# Designing a minibinder for bacterial glutamyl-tRNA amidotransferase

Target sequence: MLKDELSKQIIESLKSGNSVRVSTLRLLASALHNEEIAKQSQLSNDDEVVIIKRQLKQREEAVEAYEKAGRIESAEKERAEGEILKEFLPEQIGESELSDIVNKTIEESGARSMSDFGKVMSVVMAKVKGQADGKLTSELVRAKLSAG

Starting binder: MKITEEAYEIIVIIMKDAAQVFADDDEDDPFDRYRRRRSDQAYVFALEISSVFDLDKDKISAVRKFFYQNAGSLSVEKADEEAEQLISLLQSA

The predicted pose of the binder on its target:
């Protein structure tokens, strides 16, 4: 289970003095625990990917906020935490493959305009199963629905 | 069952780091405050201890309670004493 792997890696990182990794892995373990409580059951692998991506998004938002506040060292720490979190995501598909999936989904659903955005997004996200960035995906869907 | 020297050293490291984590406080940083709830931190420390000893659910719960109840009093200076208290708890349960 991911939470068991995280605790082993935390101890390893404590021994090596990698404090940023320790902090990052502890926060991920905490987030997984809170989601297990909310779900009242063990998390699936898909559940874990959703949580990891949410944690990554939080780091990206923190980087932007710290940079705007002139807190560059804090922004760099958040950026490093984001890179650590990416280690736990499945291999990501390339933009070309994602674009093909989006095009095929639009064709199969008969989508023609932005009124179909939610429908297309729901199907695409189910097909990619966490292997694609949600922001990039939404941009591609929006661009293709707007063009046509 | 006897505690190995290596296991003891790991527990002391966890205890020292827990003391620093509970002592760190940046109330003006919303990202820090959101992520550092004591009940969540206590659970994560209990998982770390569990990876050293392969604890059952009852012992994990006892370790979590130990960290939660002592969060305000843990210190780097007393880490060896606190580790010994934790080990005693696990040996008596």
């Amino acid at each position: 289970m991911l939470k068991d792997e995280l605790s082993k890696q935390i101890i390893e990182s404590l021994k090596s003095g990698n404090s940023v990794r320790v902090s990052t892995l502890r926060l991920l373990a905490s987030a997984l625990h809170n989601e297990e409580i909310a779900k009242q059951s063990q998390l699936s692998n898909d559940d874990e990917v959703v949580i990891i991506k949410r944690q990554l998004k939080q780091r990206e938002e923190a980087v932007e906020a710290y940079e705007k506040a002139g807190r560059i060292e804090s922004a760099e720490k958040e950026r490093a935490e984001g890179e650590i979190l990416k280690e736990f995501l499945p291999e990501q598909i390339g933009e070309s493959e994602l674009s093909d999936i989006v095009n095929k989904t639009i064709e199969e659903s008969g989508a023609r305009s932005m009124s179909d955005f939610g429908k297309v997004m729901s199907v695409v996200m189910a097909k990619v199963k966490g292997q694609a960035d949600g922001k990039l995906t939404s941009e591609l869907v929006r661009a293709k629905l707007s063009a046509g | 069952m006897k505690i190995t020297e290596e296991a003891y050293e790991i527990i002391v490291i966890i205890m020292k780091d827990a003391a620093q984590v509970f002592a760190d406080d940046d109330e003006d940083d919303p990202f820090d405050r959101y992520r550092r709830r004591r009940s969540d931190q206590a659970y994560v420390f209990a998982l770390e201890i569990s990876s050293v000893f392969d604890l059952d659910k009852d012992k994990i719960s006892a370790v979590r309670k130990f960290f939660y109840q002592n969060a305000g009093s843990l210190s780097v200076e007393k880490a060896d004493e606190e580790a010994e208290q934790l080990i005693s708890l696990l040996q008596s349960a």

All structures here were computed, so every binding effect is a prediction rather than a measurement.

## Step 1: D17N, D26E, F31Y, Y43T

The interface after these swaps was plausibly as stable as before, and the starting design remained the parent, the best so far. In helix 1, Asn17 traded a salt bridge with target Arg26 for a hydrogen bond, while binder Glu26 stayed off the interface. In helix 2, Tyr31 kept target Ala65 and Tyr66 but lost Ala62. In helix 3, Thr43 still met target His33.

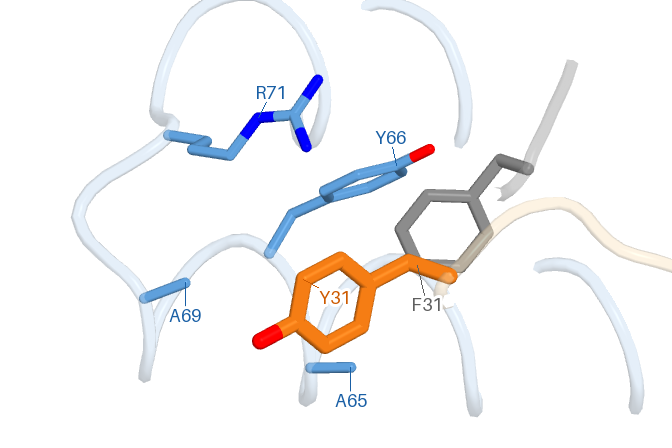
F31Y near target Ala65 and Tyr66, with the old side chain gray, the new one orange and target residues blue. Here and below, any dashes link polar atoms that lie close in one sampled model; the text counts only contacts that most of the models share.

## Step 2: F31P, Y43H, F45I, R64A

With these swaps, contact with the target was expected to weaken. Pro31 left the target patch of Ala62, Ala65 and Tyr66, and Ile45 only grazed target Arg26, suggesting both phenylalanine rings had been useful. Ala64, in helix 4, gave up a hydrogen bond to target His33, though His43 formed one.

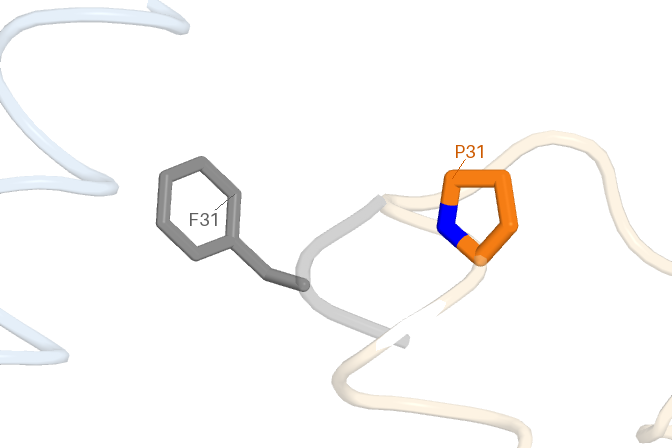
F31P, with no target residue near enough to draw.

## Step 3: E6Y, D17Q, Y43H, F45R

The takeaway here was that predicted binding deteriorated sharply. The binder could not be placed reliably, so the new contacts were unknown. The swaps removed the acids that paired with target Lys15 and Arg26, and Arg45 may have repelled Arg26.

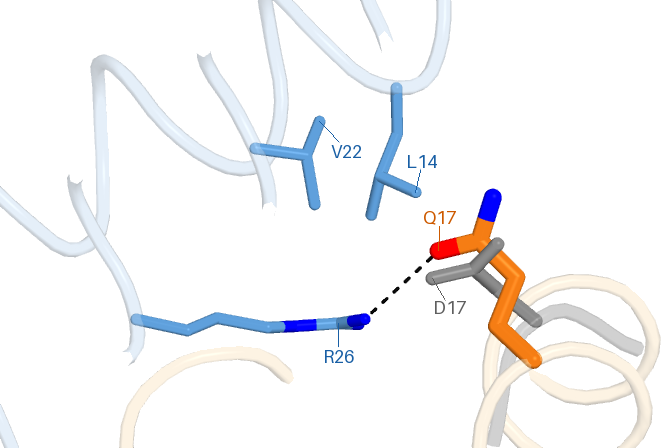
D17Q with target Leu14, Val22 and Arg26.

## Step 4: D17I, Y34L

The interface after this pair was plausibly far less stable, and its geometry was uncertain. Isoleucine could not reproduce Asp17's polar link to target Arg26. Tyr34, in helix 2, had only brushed target Gln58, but may have supported the binder's fold.

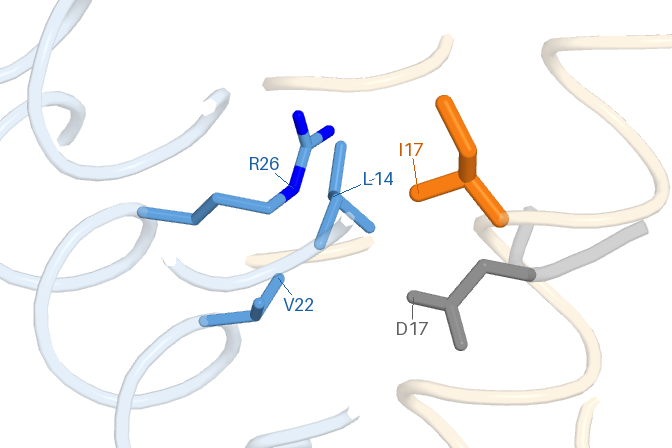
D17I with target Leu14, Val22 and Arg26.

## Step 5: F45W, R64K

On making these swaps, modelled binding weakened. Trp45 hardly reached target Arg26 despite its larger ring, and Lys64 lost the hydrogen bond to target His33. New salt bridges from binder Arg33 to target Glu78 and Glu81 apparently did not compensate.

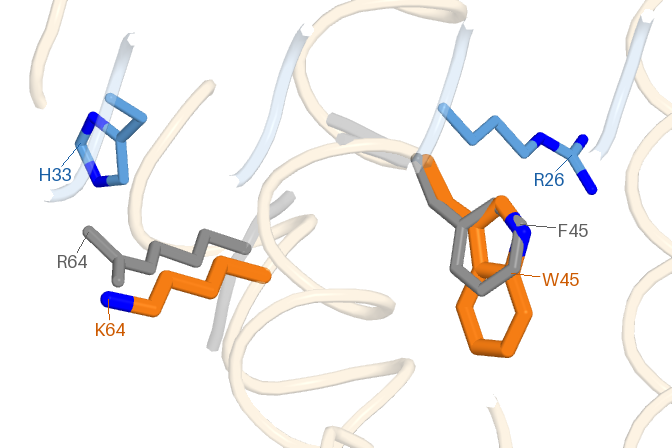
F45W and R64K with target Arg26 and His33.

## Step 6: F31P, E48D

The upshot was a steep fall in predicted binding, with no trustworthy arrangement of the complex. Proline again removed the ring at 31. In helix 3, Glu48 had touched target Ile10 and paired with Arg26; aspartate kept the charge but perhaps lacked the reach.

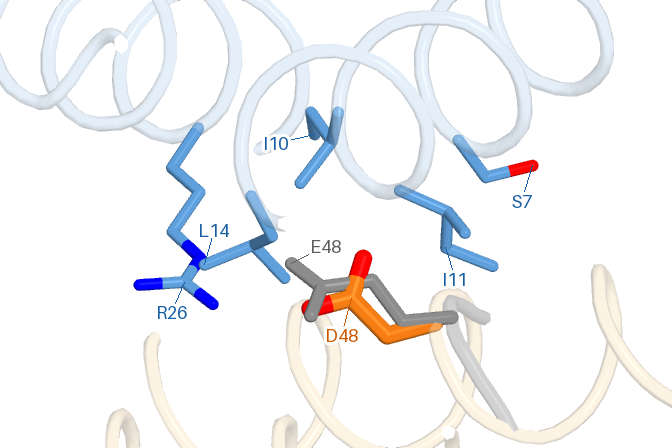
E48D, overlaid on the parent's pose, with target Ile10 and Arg26.

## Step 7: Y34G, D40E

The interface after these changes was plausibly less stable. In helix 3, Glu40 preserved the hydrogen bonds to target Ser30 and Asn34, so contacts there did not explain the decline. Gly34 lost a faint touch on target Gln58 and, being flexible, may have loosened helix 2.

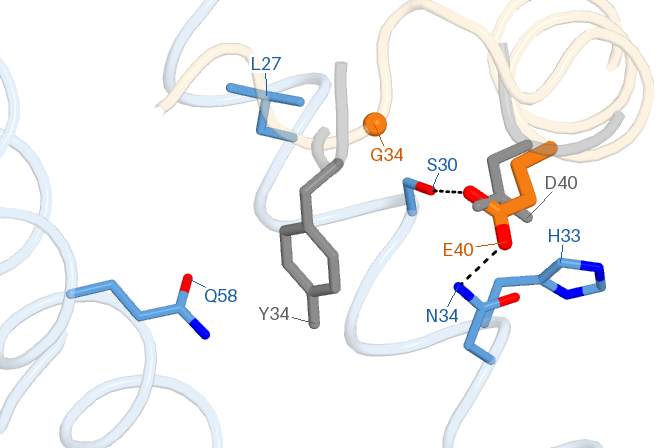
D40E and Y34G with target Ser30, Asn34 and Gln58.

## Step 8: R35N, Y43Q

With this pair applied, the binder's hold was expected to weaken. In helix 2, Asn35 escaped the like charge of target Arg59 but forfeited the salt bridge to Glu78. Gln43 stayed against target His33, while hydrogen bonds to target His33, Asn34 and Tyr66 disappeared elsewhere.

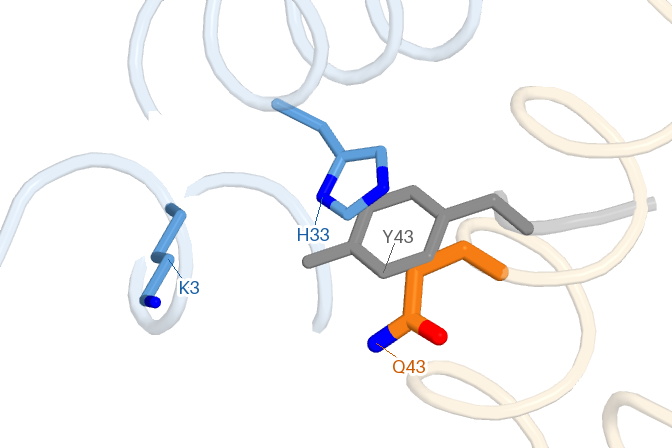
Y43Q with target Lys3 and His33.

## Step 9: D40N, S51Y

The takeaway was that predicted binding improved, making this design the parent. In helix 3, Ser51 had scarcely reached the target, whereas Tyr51 lay across its Ser7, Lys8 and Ile11. Asn40 exchanged hydrogen bonds for packing against target Ser30 and His33. The ring probably buried more surface, though neither swap was tested alone.

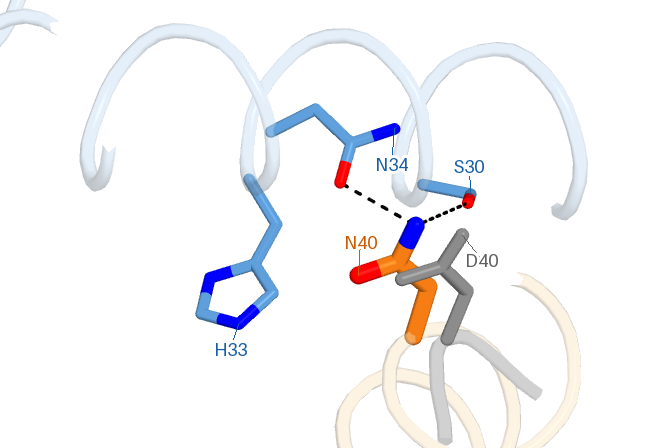
D40N with target Ser30, His33 and Asn34.

## Step 10: Y43H, V44W

The interface after these swaps was plausibly as stable as the parent's, which was kept. His43 added a hydrogen bond to target His33. Trp44, in helix 3, retained target Arg26 and hydrogen-bonded to Ser30 but lost valine's contact with Ala29. The binder shifted, perhaps to accommodate the bulk.

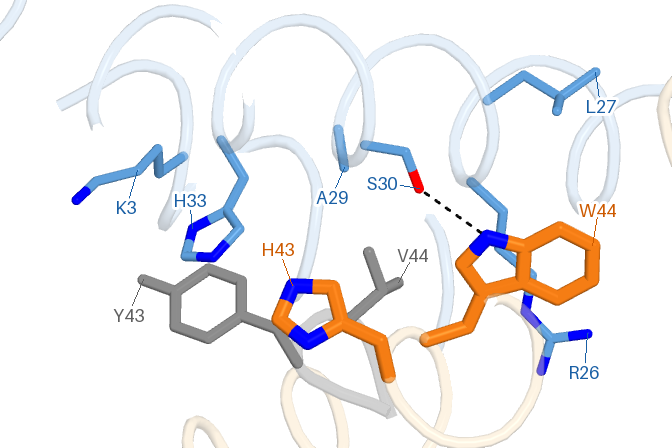
V44W and Y43H with target Arg26, Ala29, Ser30 and His33.

## Step 11: F45H, Y51W

When these swaps were applied, computed binding weakened greatly. Trp51 covered the same target residues as tyrosine, but His45 largely withdrew from target Arg26, and binder Val52 left target Ile11. Losing Phe45 was a likely contributor, although the contacts did not fully explain so large a drop.

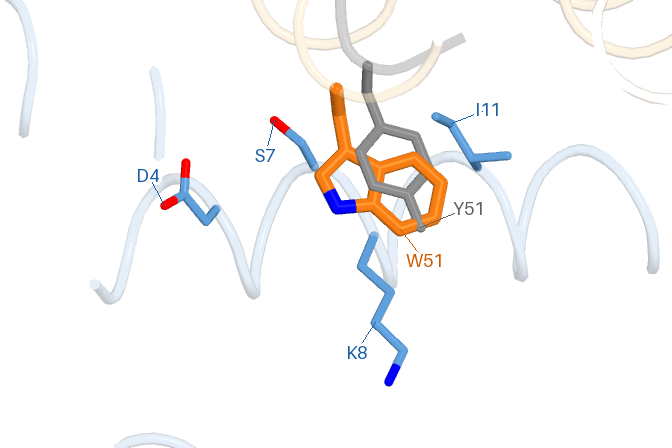
Y51W with target Ser7, Lys8 and Ile11.

## Step 12: I10V, F45Y

In short, predicted binding deteriorated. In helix 1, the shorter Val10 kept target Ile11 but no longer reached Lys15. Tyr45 still rested against target Arg26, so any cost of its hydroxyl was not evident there.

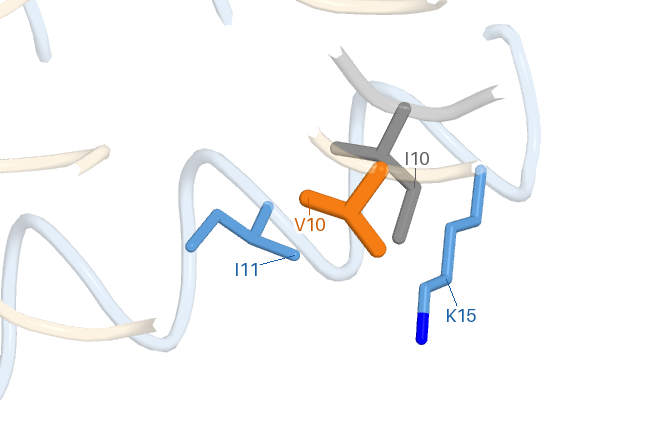
I10V with target Ile11 and Lys15.

## Step 13: Y43L, V44I, F45Y, E48A

The interface after this set was plausibly less stable. Leu43, Ile44 and Tyr45 all kept their predecessors' partners. Ala48, however, lost the salt bridge to target Arg26 and most packing against target Ile10 and Ile11, suggesting that glutamate's charge and length both mattered.

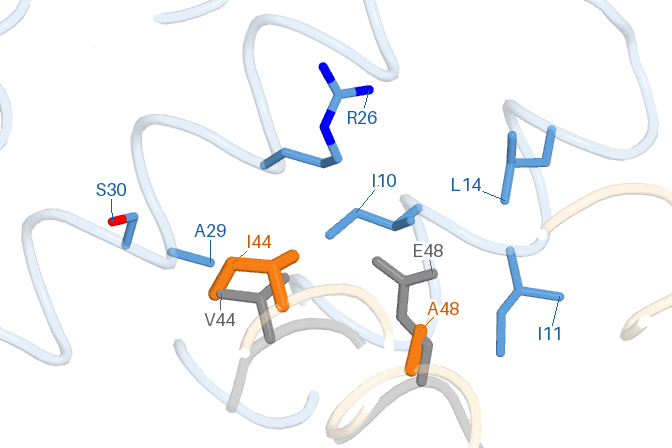
V44I and E48A with target Ile10, Ile11, Arg26, Ala29 and Ser30.

## Step 14: E6L, Y51H

With these swaps in place, contact was expected to weaken. In helix 1, Leu6 dropped the salt bridge to target Lys15. His51 kept target Ser7 and hydrogen-bonded to the backbone of Asp4, but its smaller, more polar ring no longer covered Lys8 or Ile11.

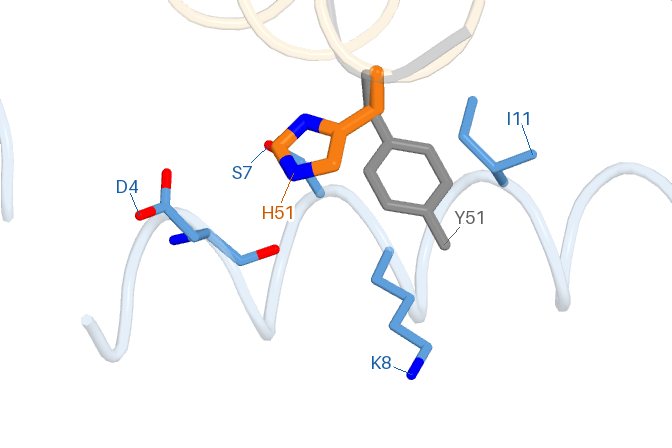
Y51H with target Asp4, Ser7, Lys8 and Ile11.

## Step 15: N40L, L47A

The result was improved predicted binding, and this design became the parent. Leu40 lay against target His33 and Asn34 instead of Ser30 and His33, perhaps giving a better nonpolar fit. In helix 3, Ala47 only skimmed target Ser7, as leucine had. Binder Arg35 gained target Leu27, while Arg64 lost its hydrogen bond to target His33.

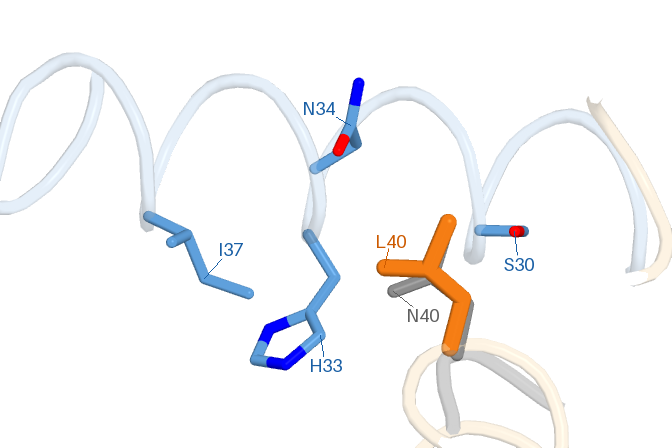
N40L with target Ser30, His33, Asn34 and Ile37.

## Step 16: D17Y, F31M

The interface after this pair was plausibly less stable. Tyr17 spread over target Leu14, Val22 and Arg26 but sacrificed the salt bridge. Met31 abandoned target Ala62, Ala65 and Tyr66 for glancing contact with Gln58 and Arg59, suggesting that a flexible chain was a poor substitute for a flat ring.

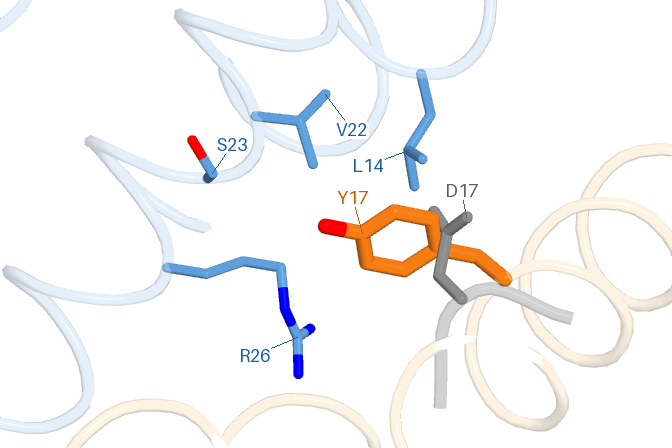
D17Y with target Leu14, Val22 and Arg26.

## Step 17: I13L, D17T, Q41M, Y43A

When these swaps were applied, modelled binding strengthened, and all were kept. In helix 1, Leu13 settled against target Leu14, which isoleucine had only brushed. Thr17 also met Leu14 and replaced the Arg26 salt bridge with a hydrogen bond. In helix 3, Met41 lay along target Arg26, where glutamine had just grazed Ser30, and Ala43 still reached target His33. Added nonpolar contact may explain the gain, but no swap was isolated.

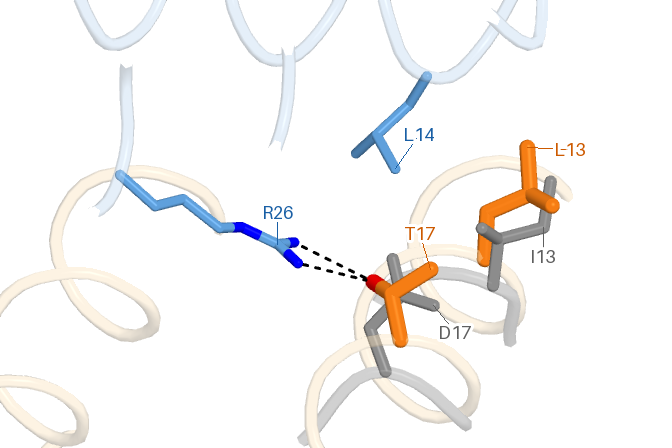
D17T and I13L with target Leu14 and Arg26.

## The final design

Step 17 gave the best design overall, predicted to bind far better than the start, with a confidently modelled interface. It carried I13L, D17T, D40L, Q41M, Y43A, L47A and S51Y.

Final binder: MKITEEAYEIIVLIMKTAAQVFADDDEDDPFDRYRRRRSLMAAVFAAEISYVFDLDKDKISAVRKFFYQNAGSLSVEKADEEAEQLISLLQSA

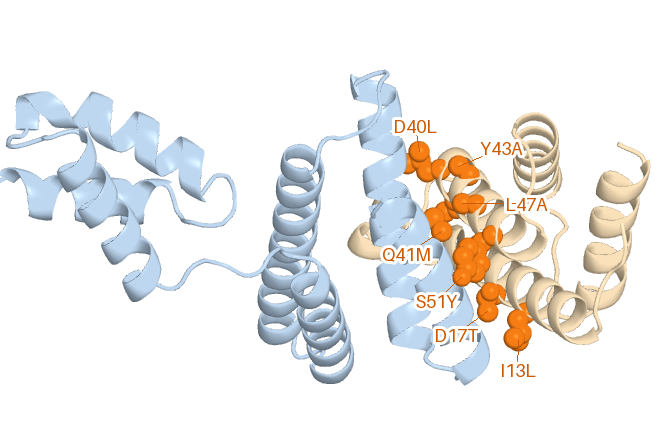
The final complex, with the target pale blue, the binder pale orange and side chains changed from the start as orange spheres.

## What this target wants

Because swaps came in groups, these preferences are inferences. The predictions favored surrounding target Arg26 with nonpolar side chains (Met41, Val44, Phe45), an acid with enough reach (Glu48) and a small polar residue at 17, such as threonine.

Along the target stretch from Ser7 to Lys15, they favored Tyr51, Ile10 and Leu13 for packing, with Glu6 pairing with Lys15. Elsewhere, the binder seemed to need an aromatic ring at 31 against target Ala62 and Ala65, Arg35 near target Glu78 and Glu81, and an uncharged residue such as leucine at 40. Position 43 needed no ring.

The predictions argued against replacing Phe45, since every design that did so fared worse. They also disfavored shortening Glu48, replacing Tyr34, and using proline or methionine at 31, or glutamine, isoleucine or tyrosine at 17.